# Reading a nanobody interface, edit by edit

The starting design is a nanobody that sits against a helical face of its target, a polymerase nucleotidyl transferase domain-containing protein. Every structure and outcome here comes from computational prediction, not measurement.

Target sequence: MNIIDKNLDRIRALCDKHKVTRLFVFGSVLTDSFKKTSDIDFLVDFEGVGLYEYADNYFSLKKSLEGLLKRDVDLLEEKAIKNPYLRQSIDSSKLMIYG

Starting design, numbered sequentially rather than by an antibody scheme: QVQLQESGGGLVQAGGSLRLSCAASGRTSGISKMGWYRQAPGKEREFVATIGLLGSTRYADSVKGRFTISRDNAKNTVYLQMNSLKPEDTAVYYCAAEVLYYRSRGTYDGEYKTYWGQGTQVTVSS

Predicted structure:
């Protein structure tokens, strides 16, 4: 059973708690190459909040997801992507799981 | 708030195949899994198969190896490929979608609601 499907309700509750507007998965979790040791790649967009609240939500969400999923999580902020080729690659393969 | 539309039922000879479709519309962003149930005349509705958002599947023992559930997330549509059909598979097949509604923000606690389609008849003749 895919670890995201197993934990989907809890992941969505964490998103709601931490002011997430959209959450996507991308990368190996969507492929047959996903392993027990693989990191999980998320793309996240947050509600507009002040700087300190934003940073707190980001780090708390990342830590909570890592604890829930028992592995490292790459939590990439949509607004922080500067490379248009990376953005295009992610956008072509991503799957929305909250929003 | 979720509407489900089944299609693809019909009459088929034993040993034949059918593919059912279920398109979801409305507030689909909250759907956590979709599946198929069936009800033969005089019997209780029984589980057939489910599929999660990332493709995790589960099947009733009676259909394993013969039926395959799949999902097209772009179309919000779930399919049931039914091969090697038997007269015992004759039933009305219902699509179901499961949505979790949270009682308060940020809690893991909530209530499940299951939405059902109208059903599609599958008849397998000997």
């Amino acid at each position: 059973m895919n670890i995201i499907d197993k934990n989907l309700d809890r992941i969505r509750a964490l998103c709601d708690k931490h002011k997430v507007t959209r959450l996507f998965v991308f990368g190996s979790v969507l492929t047959d190459s996903f392993k027990k040791t693989s990191d999980i790649d998320f793309l996240v967009d947050f509600e507009g909040v002040g700087l300190y609240e934003y940073a707190d939500n980001y780090f708390s969400l990342k830590k909570s997801l890592e604890g829930l999923l028992k592995r490292d999580v790459d939590l990439l902020e949509e607004k922080a992507i500067k490379n248009p080729y990376l953005r295009q690659s992610i956008d072509s393969s991503k799957l929305m799981i909250y929003g | 708030q979720v509407q489900l539309q089944e299609s693809g039922g019909g009459l088929v000879q034993a040993g034949g195949s059918l593919r059912l479709s279920c398109a979801a519309s409305g507030r689909t962003s909250g759907i956590s899994k979709m599946g198929w149930y069936r009800q033969a005349p005089g019997k209780e509705r029984e589980f057939v198969a489910t599929i999660g958002l990332l493709g995790s599947t589960r099947y009733a023992d009676s259909v394993k190896g013969r039926f395959t559930i799949s999902r097209d997330n772009a179309k919000n549509t779930v399919y049931l490929q039914m091969n090697s059909l038997k007269p015992e598979d004759t039933a009305v097949y219902y699509c179901a979608a499961e949505v979790l509604y949270y009682r308060s923000r940020g809690t893991y606690d909530g209530e499940y609601k299951t939405y059902w389609g109208q059903g599609t008849q599958v008849t397998v003749s000997s």

The binder's CDR1 backbone hydrogen-bonds to target Arg12. CDR2 surrounds target Asp5 with hydrogen bonds and rests two leucines on nearby hydrophobic residues, while CDR3 runs along target Asp9, Ala13 and Asp16. Each design is made from, and compared with, the best so far, called the reference.

## Asp32 and Tyr106

Aspartate in place of Ser32, with tyrosine in place of Gly106: gain, loss, or wash? A large predicted loss. In the reference, Ser32 grazes target Leu8 and Arg12, and the Gly106 backbone hydrogen-bonds to target Asp16. The edited binder finds no reliable placement; added charge or added bulk could be responsible.

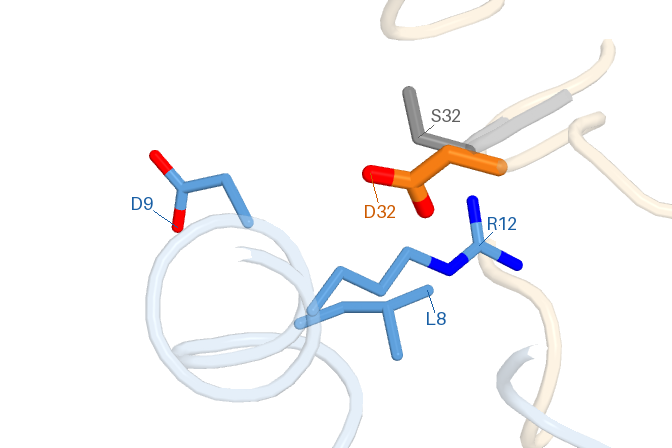
Aspartate in place of Ser32 near target Leu8, Asp9 and Arg12, with the old side chain gray, the new one orange and target residues blue. In every panel, a dashed line is a polar contact in that particular model; the text follows the consensus of the predictions, so the two can differ.

## Trp30

Does tryptophan in place of Gly30 improve the fit? No, predicted binding is about the same, so the reference stays. Tryptophan keeps the backbone hydrogen bond to target Arg12 and leans on target Tyr98. Meanwhile, binder Tyr102 loses its bond to the target Ala13 backbone, perhaps offsetting the extra contact.

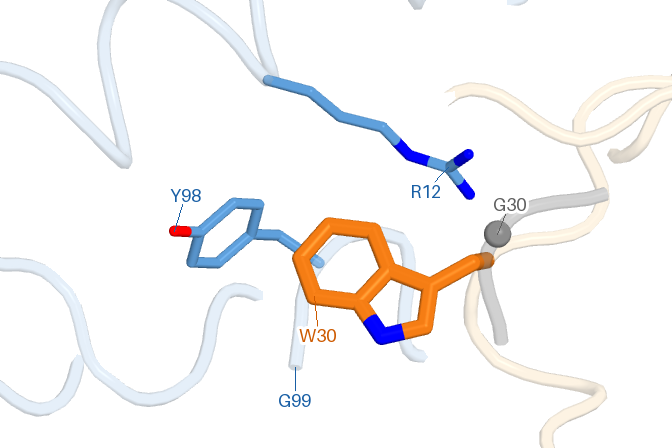
Tryptophan in place of Gly30, with target Arg12, Tyr98 and Gly99.

## Lys52 and Pro55

Consider lysine in place of Gly52 and proline in place of Gly55. Do they raise, lower, or preserve predicted binding? They lower it sharply. Gly52 brushes target Asp5 and Gly55 bonds to it through the backbone, but the new design has no convincing pose. Proline lacks a backbone NH to donate, making it a plausible but unproven cause.

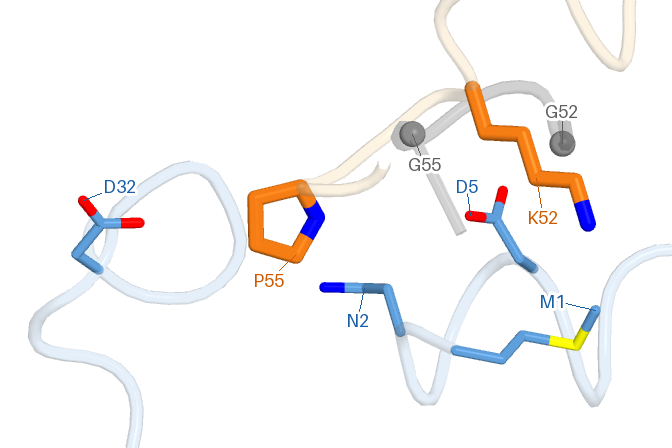
Lysine in place of Gly52 and proline in place of Gly55, with target Met1, Asn2 and Asp5.

## Asn53 and Asn56

Would I regret ordering asparagine in place of both Leu53 and Ser56? Probably; predicted binding is far worse. Leu53 nestles against target Leu8 and Ile97, while Ser56 hydrogen-bonds to target Asp5 and the Asn2 backbone. The edited binder's position is uncertain, possibly because one amide sacrifices hydrophobic contact and the other disturbs closely spaced bonds.

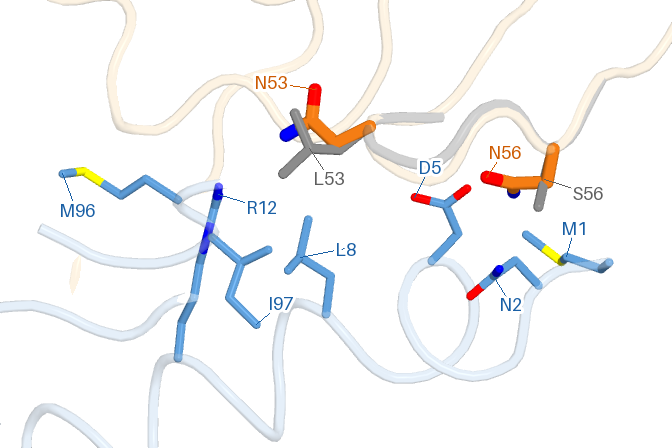
Asparagine in place of Leu53 and Ser56, overlaid on the reference pose near target Asn2, Asp5, Leu8 and Ile97.

## Lys54

Is lysine in place of Leu54 a gain, a loss, or a wash? A large loss in modelled binding. Leucine lies against target Asn2, Ile4, Leu30 and Leu95, and with lysine no dependable complex emerges. This mostly hydrophobic patch probably cannot compensate a charged group for losing its surrounding water.

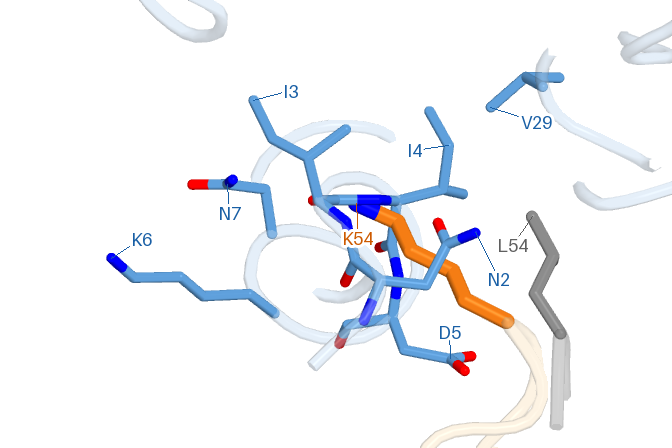
Lysine in place of Leu54, overlaid on the reference pose near target Asn2, Ile4 and Asp5.

## Asn112

Does asparagine in place of Tyr112 improve complementarity? No, computed binding is essentially unchanged, and the edit is not kept. Tyrosine rests against target Asp9 and hydrogen-bonds to it, whereas the shorter asparagine makes no lasting contact. That exposed interaction appears dispensable.

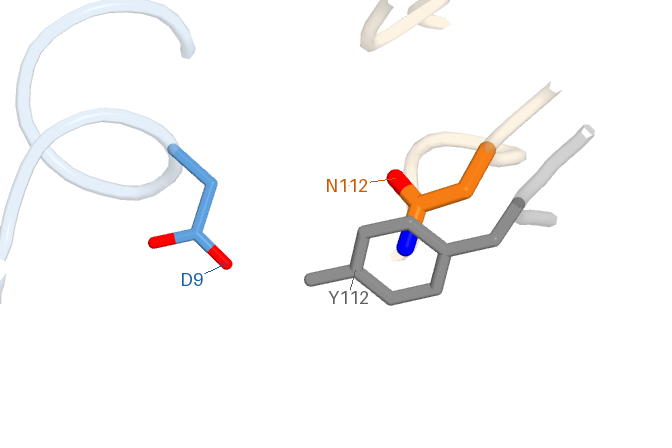
Asparagine in place of Tyr112, with target Asp9.

## Ser106

Does serine in place of Gly106 raise, lower, or preserve predicted binding? It lowers it. Glycine's backbone bonds to target Asp16, while the serine design cannot be placed with confidence. Even a small side chain may crowd this spot or disfavor a backbone shape that glycine adopts easily.

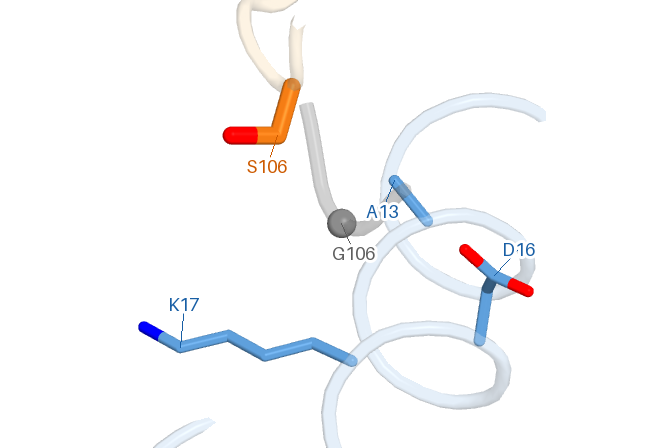
Serine in place of Gly106, overlaid on the reference pose near target Ala13, Asp16 and Lys17.

## Thr53 and Val105

Would I regret threonine in place of Leu53 with valine in place of Arg105? Probably; expected binding falls steeply, and no clear pose remains. Leu53 covers target Leu8 and Ile97, and Arg105 forms a salt bridge with target Glu47. Threonine offers less hydrophobic surface and valine has no charge, so either could contribute.

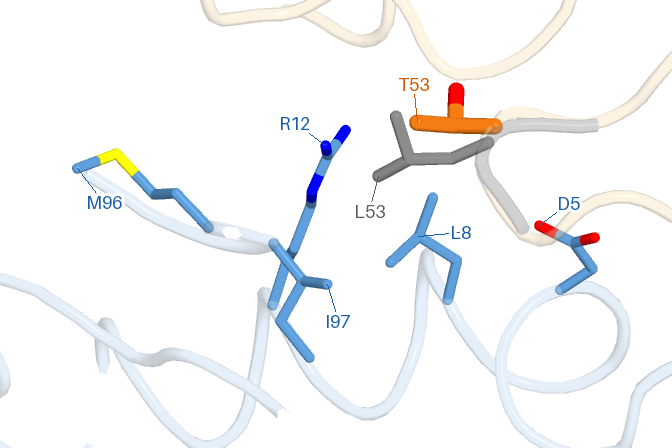
Threonine in place of Leu53, overlaid on the reference pose near target Asp5, Leu8 and Ile97.

## Pro32 and Ile56

Proline in place of Ser32, with isoleucine in place of Ser56: gain, loss, or wash? A heavy predicted loss, leaving the docking uncertain. Ser32 only skims the target, but Ser56 bonds to target Asp5 through both backbone and hydroxyl. Isoleucine removes that hydroxyl, and proline may separately distort CDR1.

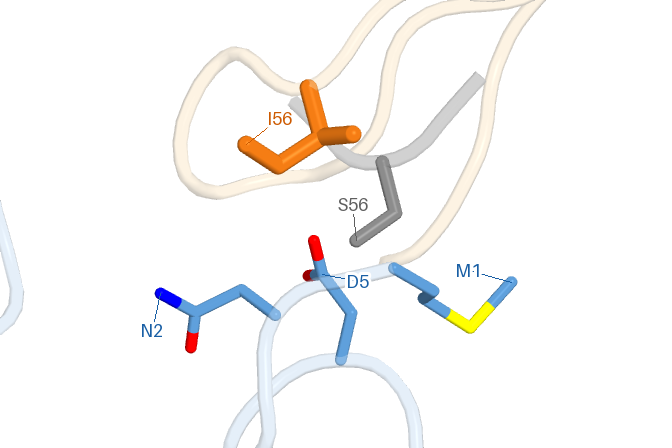
Isoleucine in place of Ser56, with target Met1, Asn2 and Asp5.

## Tyr32 and Tyr103

Does tyrosine in place of both Ser32 and Arg103 improve the fit? No, modelled binding worsens greatly, with no trustworthy pose. Ser32 lightly meets target Leu8 and Arg12, and Arg103 has no persistent partner. A ring may be too large at binder position 32, though these sparse contacts cannot settle the cause.

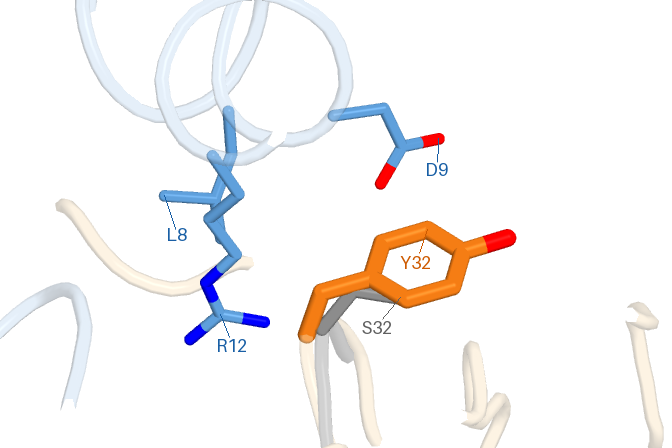
Tyrosine in place of Ser32, overlaid on the reference pose near target Leu8, Asp9 and Arg12.

## Lys106

Consider lysine in place of Gly106. What happens to predicted binding? It drops sharply. Glycine's backbone partner, target Asp16, might seem to invite a positive charge, yet the design finds no reliable seat. Since serine also loses ground, space or backbone flexibility probably matters more here than charge pairing.

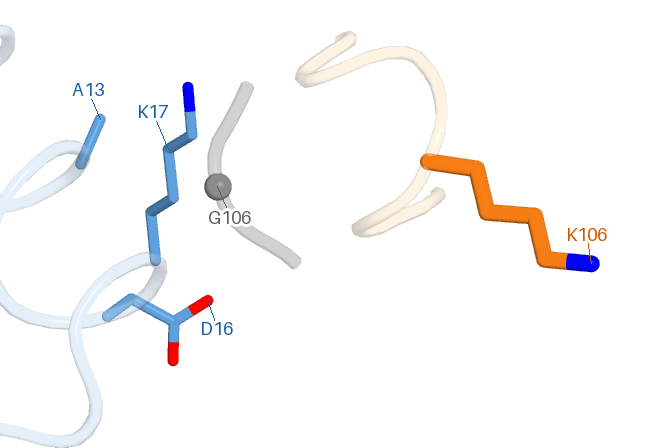
Lysine in place of Gly106, overlaid on the reference pose near target Ala13, Asp16 and Lys17.

## Asp58 and Gly108

Would I regret aspartate in place of Arg58 with glycine in place of Tyr108? No, predicted binding improves, and this design becomes the reference. Binder position 58 makes no consistent contact either way. Position 108 trades packing against target Arg10 and Ala13 for a backbone hydrogen bond to target Asp16.

Binder Thr107 also gains a backbone bond to that aspartate, Ser32 bonds to target Arg12, and Arg105 to the target Val20 backbone. Removing the ring may let CDR3 settle closer, although neither edit is tested alone.

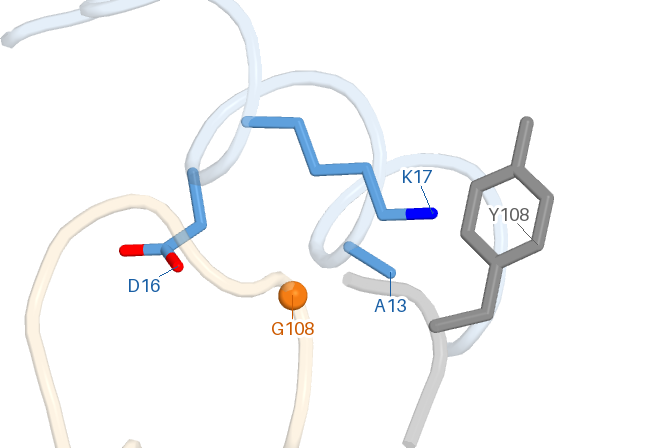
Glycine in place of Tyr108, with the old binder overlaid on the new pose near target Ala13, Asp16 and Lys17.

## Asn54 and Asp112

Asparagine in place of Leu54, with aspartate in place of Tyr112: gain, loss, or wash? A large computed loss, without a credible pose. Leu54's hydrophobic patch is offered a polar amide, and Tyr112's partner, target Asp9, a like charge. The earlier single edits point toward the lost leucine, but repulsion could contribute.

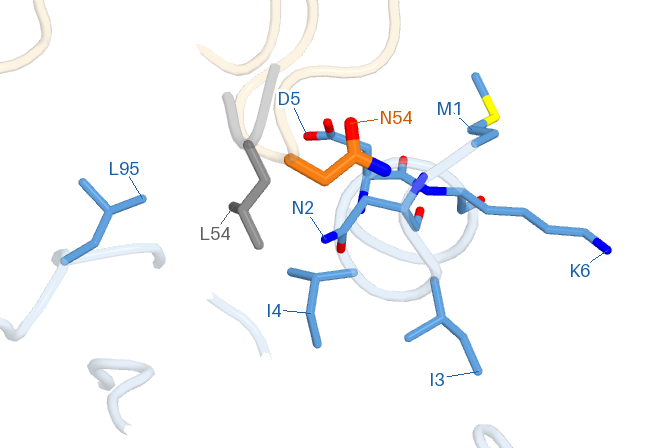
Asparagine in place of Leu54, overlaid on the reference pose near target Asn2, Ile4 and Leu95.

## Glu29 and Ile105

Do glutamate in place of Ser29 and isoleucine in place of Arg105 improve complementarity? No, predicted binding worsens. Arg105 now forms salt bridges with target Asp16 and Glu47 and hydrogen bonds with target Val20 and Tyr98; isoleucine merely grazes Asp16. Glu29 touches target Gly99 but loses serine's hydrogen bond to it. Either loss of polar contact may matter.

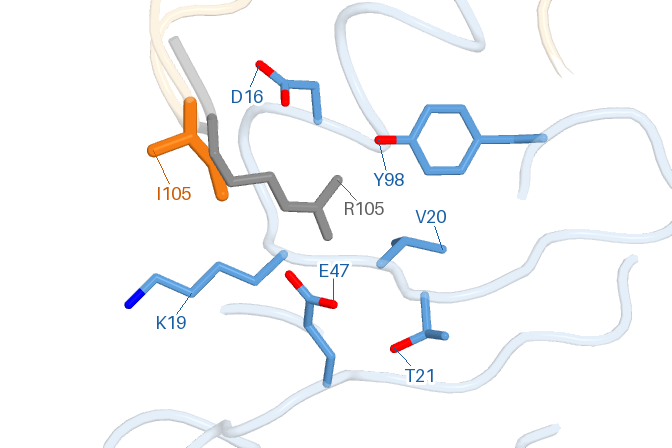
Isoleucine in place of Arg105, with target Asp16, Val20, Glu47 and Tyr98.

## Trp100 and Arg108

Consider tryptophan in place of Leu100 and arginine in place of Gly108. Does modelled binding rise, fall, or hold? It falls. Tryptophan loses leucine's faint contact with target Asp9 and Arg12. Arginine brushes target Ala13 and gives up the backbone bond to target Asp16, while binder Tyr102 no longer rests on target Arg12. The added bulk may displace CDR3.

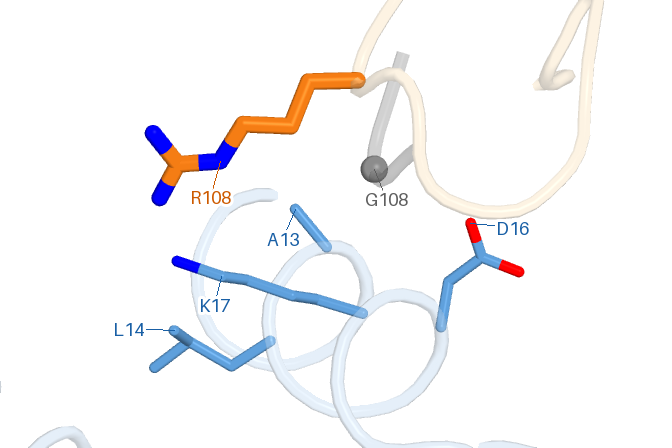
Arginine in place of Gly108, with target Ala13, Asp16 and Lys17.

## Phe102

Is phenylalanine in place of Tyr102 something I'd regret ordering? No, expected binding improves, and the edit joins the reference. The ring still lies against target Arg12, Ala13 and Asp16 and now reaches target Tyr98. The hydrogen bond to the Ala13 backbone disappears, as does binder Asn73's contact with target Leu95. Ring packing seems more valuable here than the hydroxyl, which can be costly to bury.

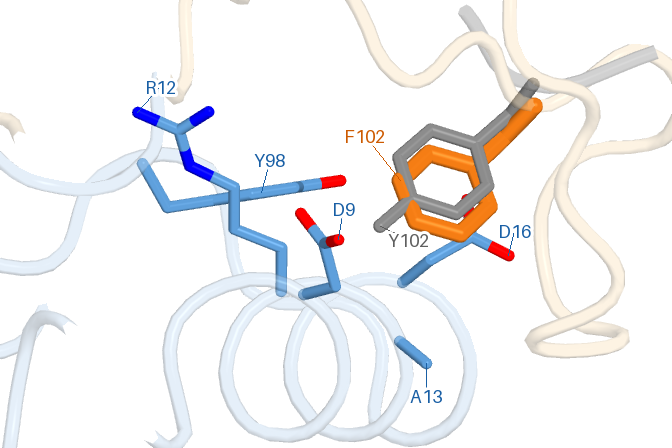
Phenylalanine in place of Tyr102, with target Arg12, Ala13, Asp16 and Tyr98.

## Arg52 and Lys104

Arginine in place of Gly52, with lysine in place of Ser104: gain, loss, or wash? A predicted gain, and both edits carry forward. Where glycine hardly reaches target Asp5, arginine lies against it and target Met1. Binder position 104 still only skims target Asp16, and Asn73 regains target Leu95.

Both positive charges may suit their acidic neighbors, so credit remains undivided. Room for arginine also strengthens the suspicion that proline causes the loss in the Lys52 and Pro55 design.

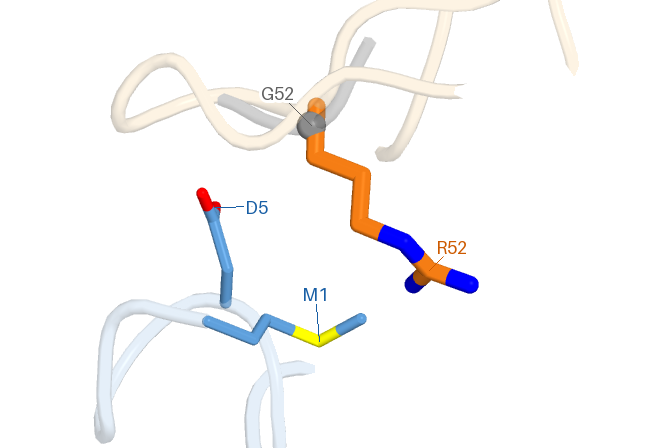
Arginine in place of Gly52, with target Met1 and Asp5.

## Lys54 on the updated reference

Does lysine in place of Leu54 improve the fit in this setting? No, computed binding is again far worse, and the reference stays. Leucine still covers target Ile4, Leu30 and Leu95, while lysine leaves the pose unresolved. Gains elsewhere apparently cannot replace this hydrophobic contact.

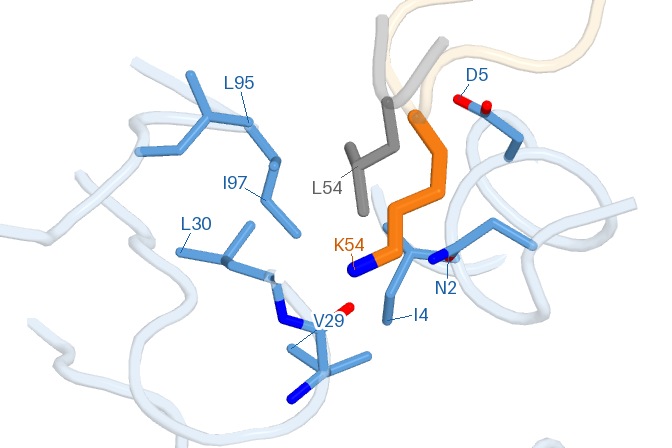
Lysine in place of Leu54, overlaid on the reference pose near target Ile4, Leu30 and Leu95.

## What does this target want from a binder?

The best design overall carries Arg52, Asp58, Phe102, Lys104 and Gly108. It ranks far above the start, with moderate confidence in its predicted interface.

Its sequence: QVQLQESGGGLVQAGGSLRLSCAASGRTSGISKMGWYRQAPGKEREFVATIRLLGSTDYADSVKGRFTISRDNAKNTVYLQMNSLKPEDTAVYYCAAEVLYFRKRGTGDGEYKTYWGQGTQVTVSS

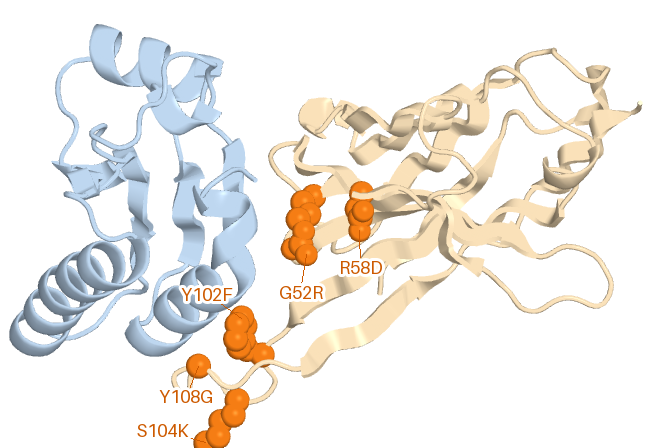
The final complex, with the target pale blue, the binder pale orange and side chains that differ from the start as orange spheres.

In CDR2, the predictions favor a hydrophobic side chain at position 54, against target Ile4, Leu30 and Leu95. Paired edits suggest, less firmly, keeping Leu53 hydrophobic, preserving the hydrogen bonds from Gly55 and Ser56 to target Asp5, and placing arginine at 52.

In CDR3, they favor phenylalanine at 102 and glycine at 106. Paired edits also support glycine at 108, whose backbone meets target Asp16, and arginine at 105, bridging target Asp16 and Glu47. CDR1 holds target Arg12 through its backbone, and binder positions 30 and 112 tolerate the single edits tried.

The predictions argue against charged or polar replacements for the CDR2 leucines and against a side chain at 106, and more tentatively against proline at 55, bulk at 108 or replacing Ser32.